A tyrosine on the first helix stands out from the mix of nonpolar and charged side chains that makes up this site. The target was a four-helix bundle protein from Myxococcota, possibly one domain of a longer chain, and the starting design was a 93-residue helical minibinder.

Target sequence: MFGFRKLDVYKCAVQALPLAYGLADRADSEMKRQLKRAVLSISLNVAEGTGRRGDDQRQFYRIARGSALECAAVLDAIVALGDVEQEETSALEELLMRIVAMLTKMSAG

Starting design: DKESLKGMTAKEAKEHAKGVFNGLKDAGHDPAEMKELLADLAEEASGELKEELESVVAIKDADDAFDALVDLFADAVEEMVEKEEEEAEEESQ

Co-folded model of the target and the binder:
Amino acid sequence: MFGFRKLDVYKCAVQALPLAYGLADRADSEMKRQLKRAVLSISLNVAEGTGRRGDDQRQFYRIARGSALECAAVLDAIVALGDVEQEETSALEELLMRIVAMLTKMSAG
Amino acid sequence: DKESLKGMTAKEAKEHAKGVFNGLKDAGHDPAEMKELLADLAEEASGELKEELESVVAIKDADDAFDALVDLFADAVEEMVEKEEEEAEEESQ
Repeated sequence: MFGFRKLDVYKCAVQALPLAYGLADRADSEMKRQLKRAVLSISLNVAEGTGRRGDDQRQFYRIARGSALECAAVLDAIVALGDVEQEETSALEELLMRIVAMLTKMSAG
Repeated sequence: DKESLKGMTAKEAKEHAKGVFNGLKDAGHDPAEMKELLADLAEEASGELKEELESVVAIKDADDAFDALVDLFADAVEEMVEKEEEEAEEESQ
């Protein structure tokens, strides 16, 4: 039985940081703050969840998953407002989709 | 401590984590802004994570607070790798 590992989620989360920060600087102050906060939350909660067990660990992963969904929603808003082009967000969106998929399985229970 | 060589693998992940955050600073992203974001996260957090974030936010000098965040994250990543290695060893038994 092979699956992804917690390190795979970590790698995706840290790759998302510079991408999100670069896009955020082109948005208005509220969207910038929301995107930066959300992407930082993914990394912190994944890392913290690893030091936990059971329901406690799953709760950190659930928070990280919610933050990844929030990132995706803010990106959609930033594109809709015309601050960035959709092509510019595709790498980050792919990472977010992978993060959500992995965290959905890691938080199940 | 069982093996120093296992610590080296986790140590590599720890250094990678430090590089991620230091890379944001080198790209011009503001440590003071990150400190404000951490304060927002601490307000919503609970338990040990809340205490850790509050300790970082309490540091007045923004560059020192940034370094504390880097250490906090890097230590958590190191522990993550060590725990995954322990779980893999147990499954191979």

Every structure and binding outcome here was computed, and none was measured. Mutations always refer to the binder, and each mutant was built on the best design so far and compared with it.

## Mutant 1: F73L/E84Y

Binder F73 lay against target Y10, V14, S43 and A47, while binder E84 touched target K6 and hydrogen-bonded to the backbone of target L7. F73L/E84Y was flagged as probably looser than the starting design, and no reliable pose emerged. Leucine may have underfilled the ring's space, or tyrosine may have been too bulky at 84.

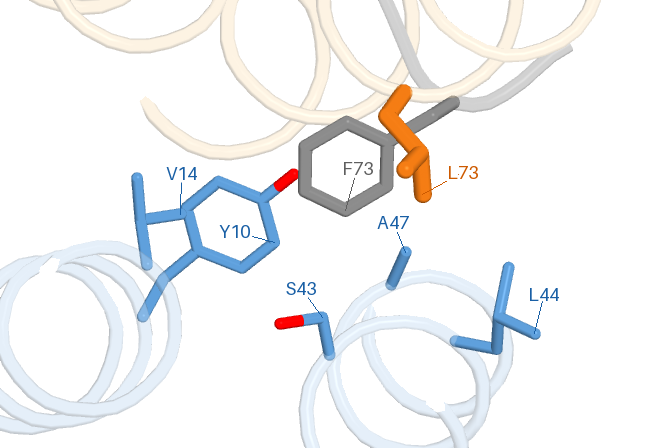
F73L near target Y10, V14, S43 and A47, with the old side chain gray, the new one orange and target residues blue. Only one of the repeated predictions is pictured each time, with dashes for its possible hydrogen bonds; the discussion ignores those that don't recur across predictions.

## Mutant 2: L24Y/K83L

Binder L24 rested on target L17, P18 and Y21, and binder K83 sat near the like-charged target R53. The L24Y/K83L substitutions sharply reduced predicted affinity, leaving the binder without a convincing placement. Leucine removed a repulsive charge at 83, so crowding at 24 seemed a plausible cause, though neither mutation was isolated.

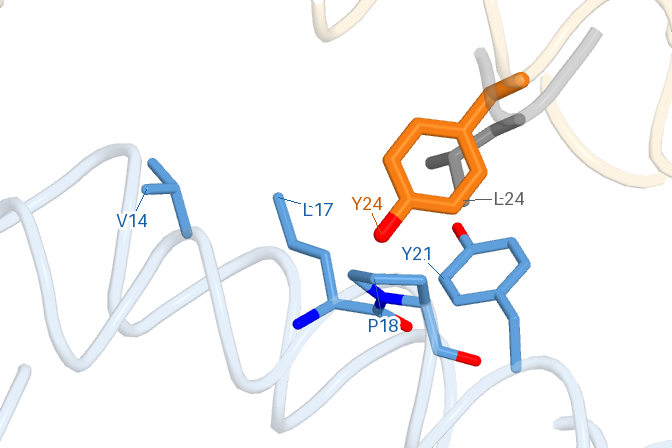
L24Y, laid onto the earlier design's pose, with target L17, P18 and Y21.

## Mutant 3: E36M/L41Y/E84K

Binder E36 formed a salt bridge with target R33, binder L41 nestled among target R37, L40 and S41, and binder E84 lay by target K6. On this prediction, E36M/L41Y/E84K would make binding much weaker. The complex could not be modelled with confidence. Removing two acids and adding a lysine probably suited this basic surface poorly, and tyrosine may have crowded position 41.

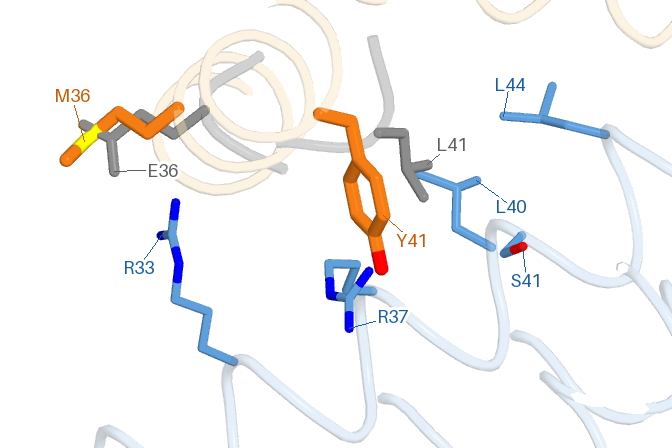
L41Y and E36M, laid onto the earlier design's pose, with target R33, R37, L40 and S41.

## Mutant 4: K6E/L49R/K83Q

Binder K6 had no lasting target contact, binder L49 touched target E48 and F60, and binder K83 still faced target R53. K6E/L49R/K83Q came out as probably tighter than the starting design and became the best design so far.

Binder E6 grazed target R5, and binder R49 formed a salt bridge with target E48. Binder Q83 hydrogen-bonded to target K6 and the backbone of target T50. Trading a repulsive charge for a neutral amide may have helped, but the credit could not be divided.

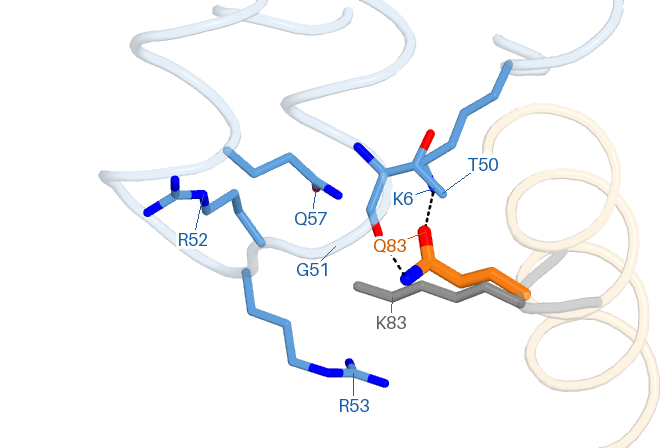
K83Q with target K6, T50 and R53.

## Mutant 5: E44K/V77F/A88D

Binder E44 paired with target R37, binder V77 touched target Y10, and binder A88 had no regular partner. The E44K/V77F/A88D substitutions lowered predicted affinity.

The pose shifted, bringing binder K44 against target F60 and I63, while binder D88 stayed free. Binder F77 still reached target Y10, but binder H16 and A17 lost their hydrogen bonds to it. Either charge reversal beside target R37 or extra bulk at 77 could have moved the binder.

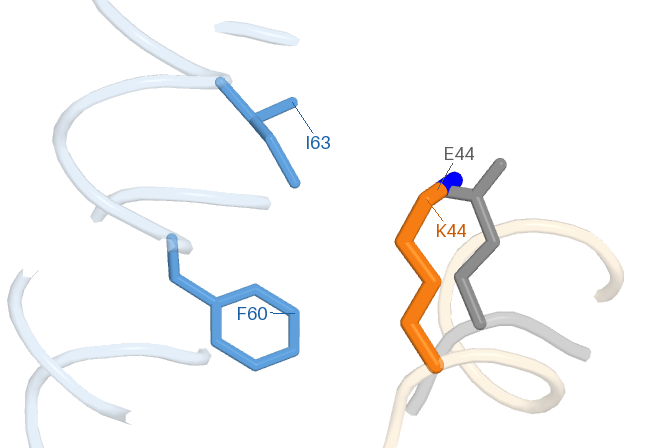
E44K with target F60 and I63, the old binder laid onto the new pose.

## Mutant 6: R49L/L69F

Binder R49 held its salt bridge with target E48, and binder L69 touched target L44. On this prediction, R49L/L69F would make binding much stronger, and both mutations were carried forward.

The restored binder L49 met target L44, E48 and F60. Binder F69 reached target L40, and binder L53 settled against target L44. Fuller burial of these two target leucines probably outweighed the lost salt bridge, which suggested that the arginine had not been essential to the earlier gain.

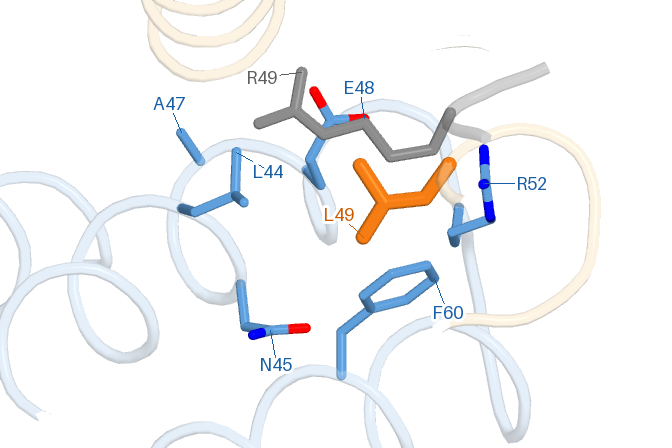
R49L with target L44, E48 and F60.

## Mutant 7: F21K/Q83D/E87T

Binder F21 covered target L17 and L40, binder Q83 now hydrogen-bonded to the backbone of target R52, and binder E87 paired with target K6. F21K/Q83D/E87T was flagged as probably far looser than the best design so far, with no trustworthy pose. Placing a charge against two leucines was likely costly, and the polar contacts at 83 and 87 may also have suffered.

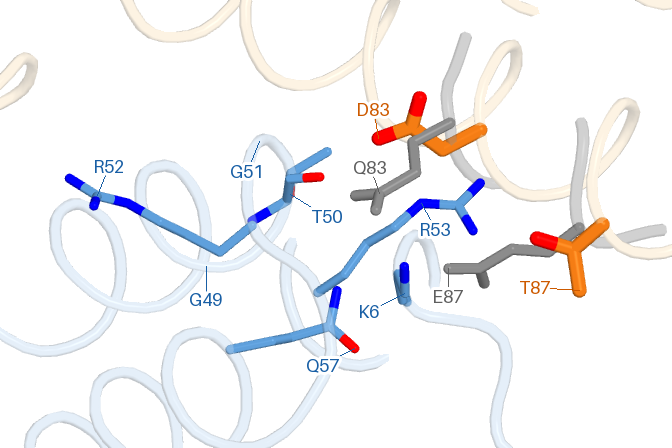
Q83D and E87T with target K6, R52 and R53.

## Mutant 8: E33K/L41Y

Binder E33 formed a salt bridge with target K36, and binder L41 sat among target R37, L40 and S41. The E33K/L41Y substitutions greatly reduced predicted affinity, and the binder found no dependable position. Tyrosine at 41 was again suspect, although a lysine facing target K36 could also have contributed.

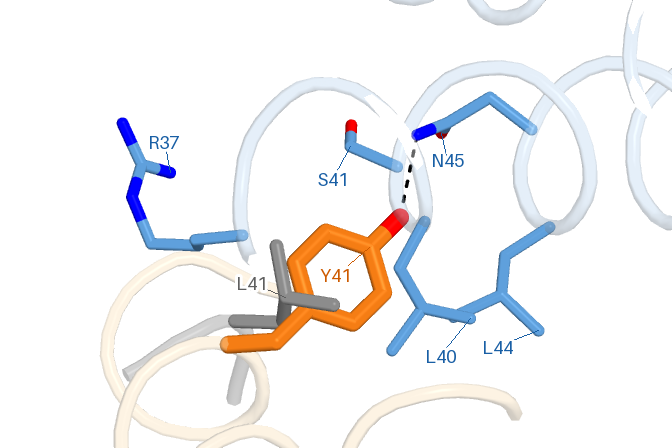
L41Y with target R37, L40 and S41.

## Mutant 9: E44Q/L72Y/E84A

Binder E44 only brushed target R37, as binder L72 did target L44 and E48. Binder E84 touched target R5 and K6, hydrogen-bonding to the latter's backbone. On this prediction, E44Q/L72Y/E84A would leave binding about the same, so it was not kept.

Binder Q44 remained marginal, binder Y72 hydrogen-bonded to target E48, and binder A84 touched target G3 and L7. Binder A76 lost target A47. Gains and losses may have cancelled, and the acid at 84 appeared dispensable.

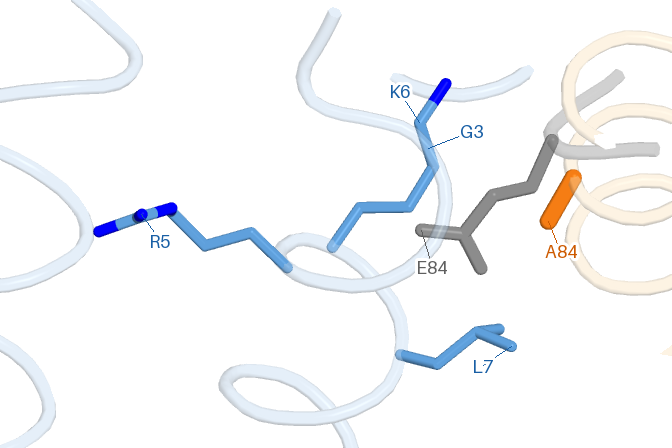
E84A with target G3, R5, K6 and L7.

## Mutant 10: E36F/L37W/L41Y

Binder E36 grazed target R33, binder L37 lay along target R33, K36 and R37, and binder L41 adjoined target R37, L40 and S41. E36F/L37W/L41Y was marked as probably far looser than the best design so far. No credible complex was obtained, perhaps because the binder's second helix had no room for so many rings against the target.

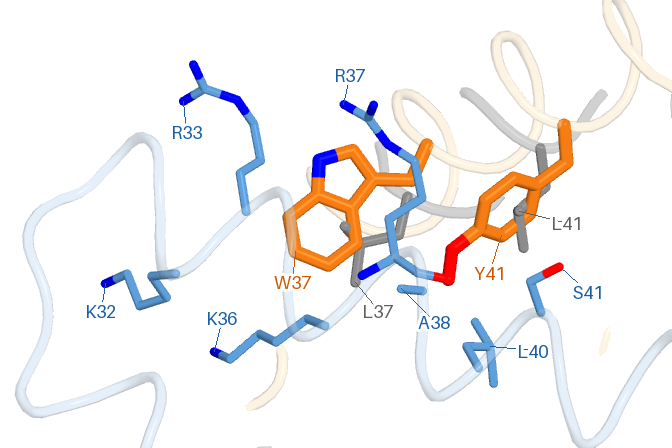
L41Y and L37W with target R33, K36, R37, L40 and S41.

## Mutant 11: E3F/E48R

Binder E3 made no persistent target contact, and binder E48 formed a salt bridge with target R52. The E3F/E48R substitutions were roughly neutral for predicted affinity and were set aside. Binder F3 found no partner, while binder R48 put a like charge near target R52. The original salt bridge had evidently contributed little.

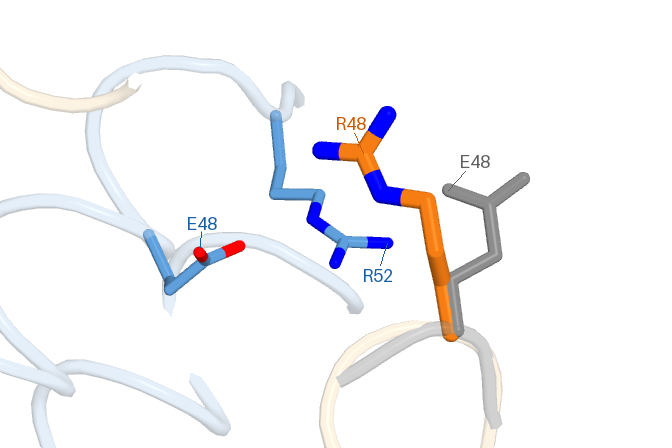
E48R with target E48 and R52.

## Mutant 12: L37A/L72K/E79L

Binder L37 spanned target R33, K36 and R37. Binder L72 lightly touched target L44 and E48, and binder E79 skimmed target G51. On this prediction, L37A/L72K/E79L would make binding weaker.

Binder A37 only grazed target R37 and L40, binder K72 lost contact, and binder L79 brushed target T50. Lysine and arginine have long hydrocarbon stems that a leucine can cover, and alanine was probably too short to do so.

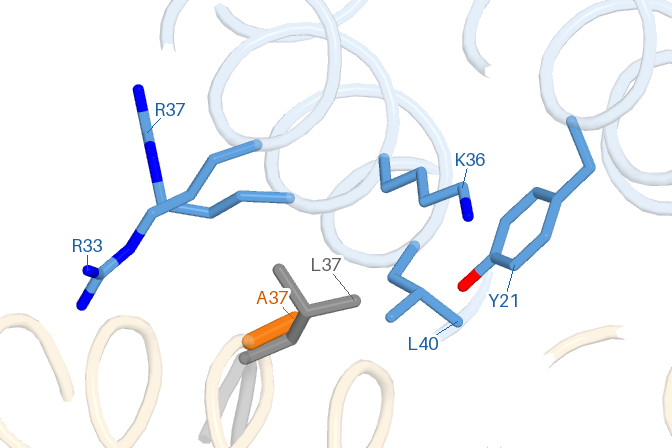
L37A with target R33, K36, R37 and L40.

## Mutant 13: D40E/A76I/E84L

Binder D40 paired with target R33 and touched target R37, binder A76 met target A47, and binder E84 lay against target R5 and K6. D40E/A76I/E84L was flagged as probably tighter than the best design so far, and all three mutations were carried forward.

The longer binder E40 formed salt bridges with both target R33 and R37. Binder I76 covered target A47 and E48, and binder L84 fitted against target G3, K6 and T50. Better reach and added nonpolar contact were both plausible contributors.

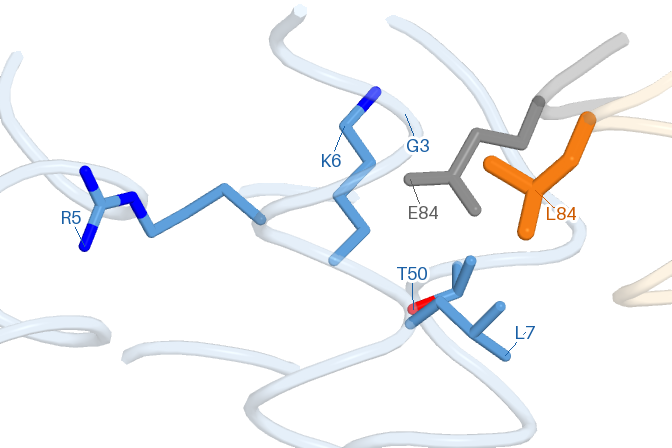
E84L with target G3, K6 and T50.

## Mutant 14: L41R/E87F/E90Q

Binder L41 contacted target R37, L40 and S41. Binder E87 formed salt bridges with target K6 and R53, and binder E90 with target R53. The L41R/E87F/E90Q substitutions cut predicted affinity steeply.

Binder R41 retained only target S41, binder F87 leaned on target R53, and binder Q90 had no stable partner. Poorer packing at 41 and the vanished salt bridges probably added together.

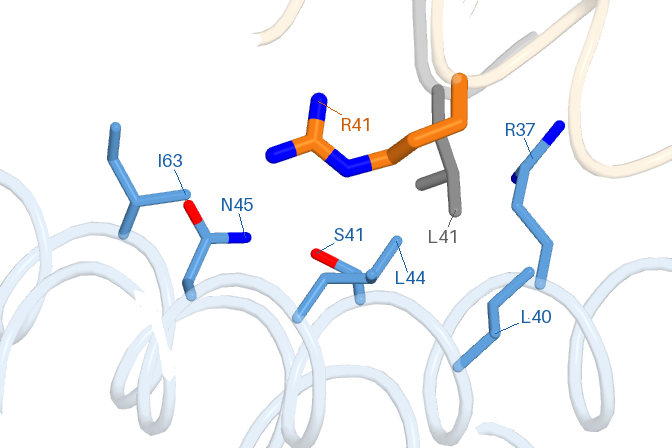
L41R with target R37, L40 and S41.

## Mutant 15: E6Q/E33D/E86L

Binder E6 now paired with target K11, binder E33 paired with target K32 and K36, and binder E86 brushed target R53. On this prediction, E6Q/E33D/E86L would make binding essentially no different, and it was dropped. None of the new side chains held a target contact. The lost salt bridges may have been worth little because water competes well for exposed charges.

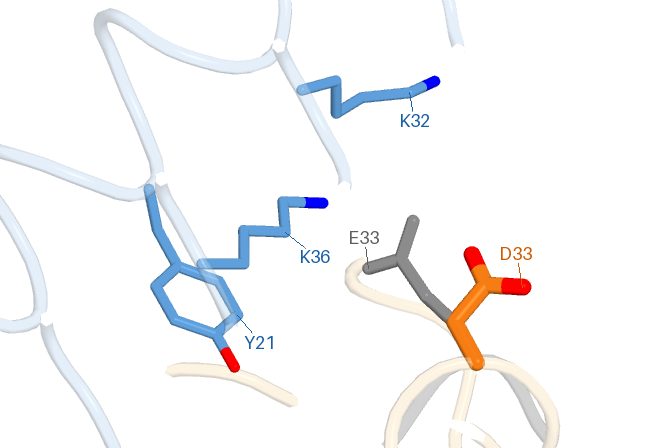
E33D with target K32 and K36.

## Mutant 16: S4L/V20L

Binder S4 grazed target K11, and binder V20 rested on target V14. S4L/V20L came out as probably indistinguishable from the best design so far and was not retained. Binder L4 had no consistent contact, while binder L20 reached target L17 as well as V14. The extra reach may have added little because binder F21 already covered that leucine.

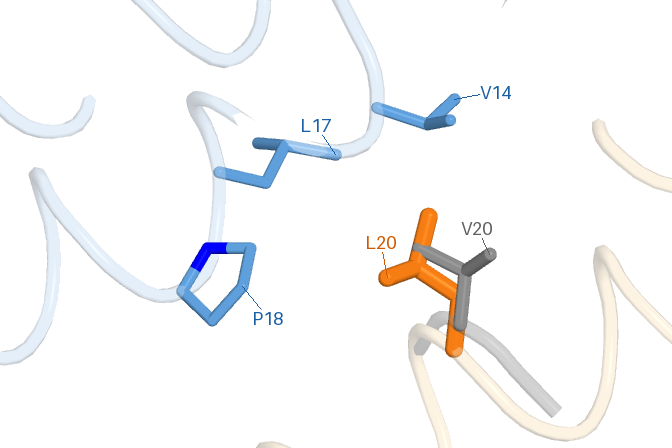
V20L with target V14, L17 and P18.

## Mutant 17: F21M/L37A/I76E

Binder F21 touched target L17 and L40, binder L37 lay along target R33, K36 and R37, and binder I76 covered target A47 and E48. The F21M/L37A/I76E substitutions reduced predicted affinity.

Binder M21 kept both partners, but binder A37 held only target R37, and binder E76 brought a like charge close to target E48. The shortened side chain and the repulsion were the likelier causes.

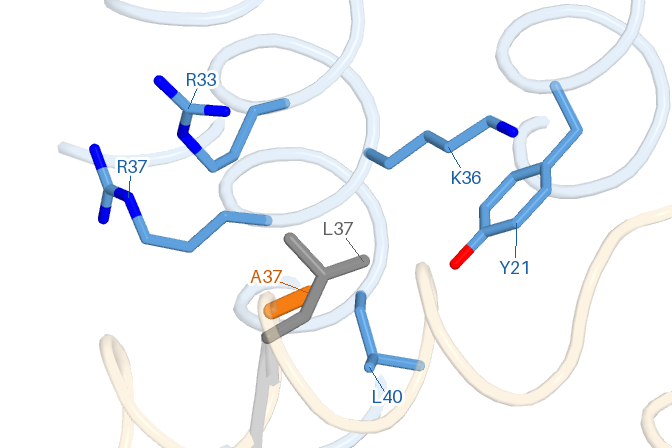
L37A with target R33, K36 and R37.

## Mutant 18: E6R/L41F/E90D

Binder E6 paired with target K11, binder L41 lay among target R37, L40 and S41, and binder E90 paired with target R53. On this prediction, E6R/L41F/E90D would make binding weaker.

Binder R6 moved against target F4, and binder D90 lost contact. Binder F41 kept the leucine's partners and added target L44, but binder L53 lost target L44 and binder E40 no longer lay against target R37. The ring may have displaced its neighbours, although the lost salt bridges could also explain the decline.

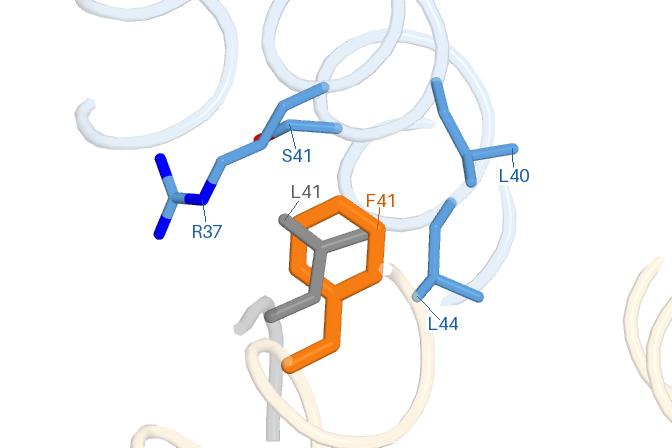
L41F with target R37, L40, S41 and L44.

## What the predictions favored

Mutant 13 was the best design overall. It carried K6E/L49L's net change at position 6 together with five others, making it K6E/D40E/L69F/A76I/K83Q/E84L relative to the start, with position 49 back at leucine. Its modelled interface was confident, and it was predicted to bind far better than the starting design.

Final design: DKESLEGMTAKEAKEHAKGVFNGLKDAGHDPAEMKELLAELAEEASGELKEELESVVAIKDADDAFDAFVDLFADIVEEMVEQLEEEAEEESQ

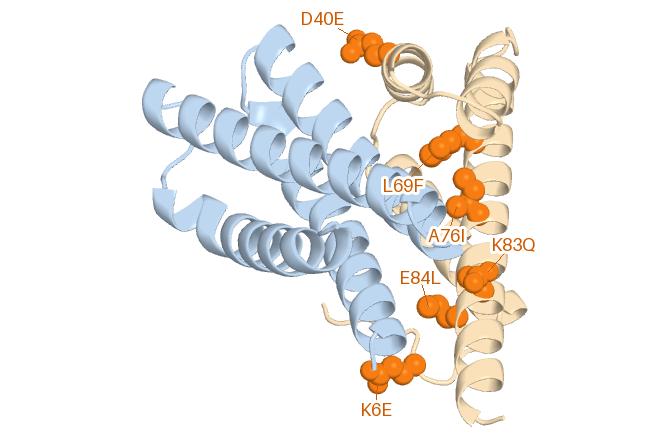
The final complex, with the target pale blue, the binder pale orange and side chains that differ from the start as orange spheres.

The predictions favored close nonpolar cover of the target's helices, though no mutation was tested alone. Binder F73, V77 and M80 surrounded target Y10, and binder V20, F21 and L24 covered the stretch from target V14 to Y21. Binder F21, L41, L53, F69 and F73 shared target L40 and L44, a patch whose fuller cover accompanied the largest predicted gain. Medium-sized aliphatic side chains suited binder positions 37, 41, 76 and 84.

Around this core, the models favored acids facing the target's basic residues: binder E40 by target R33 and R37, and binder E87 and E90 by target K6 and R53, with a neutral glutamine nearby at binder 83. The salt bridges from binder positions 6, 33 and 48 appeared expendable.

Every mutant that replaced binder L41, whether with a ring or with arginine, fared worse, as did every one that shrank or enlarged binder L37. With less evidence, the predictions also argued against tyrosine at binder 24, charge at binder 21 or 76, and lysine at binder 33, 44 or 84, where it would face the target's own positive charges.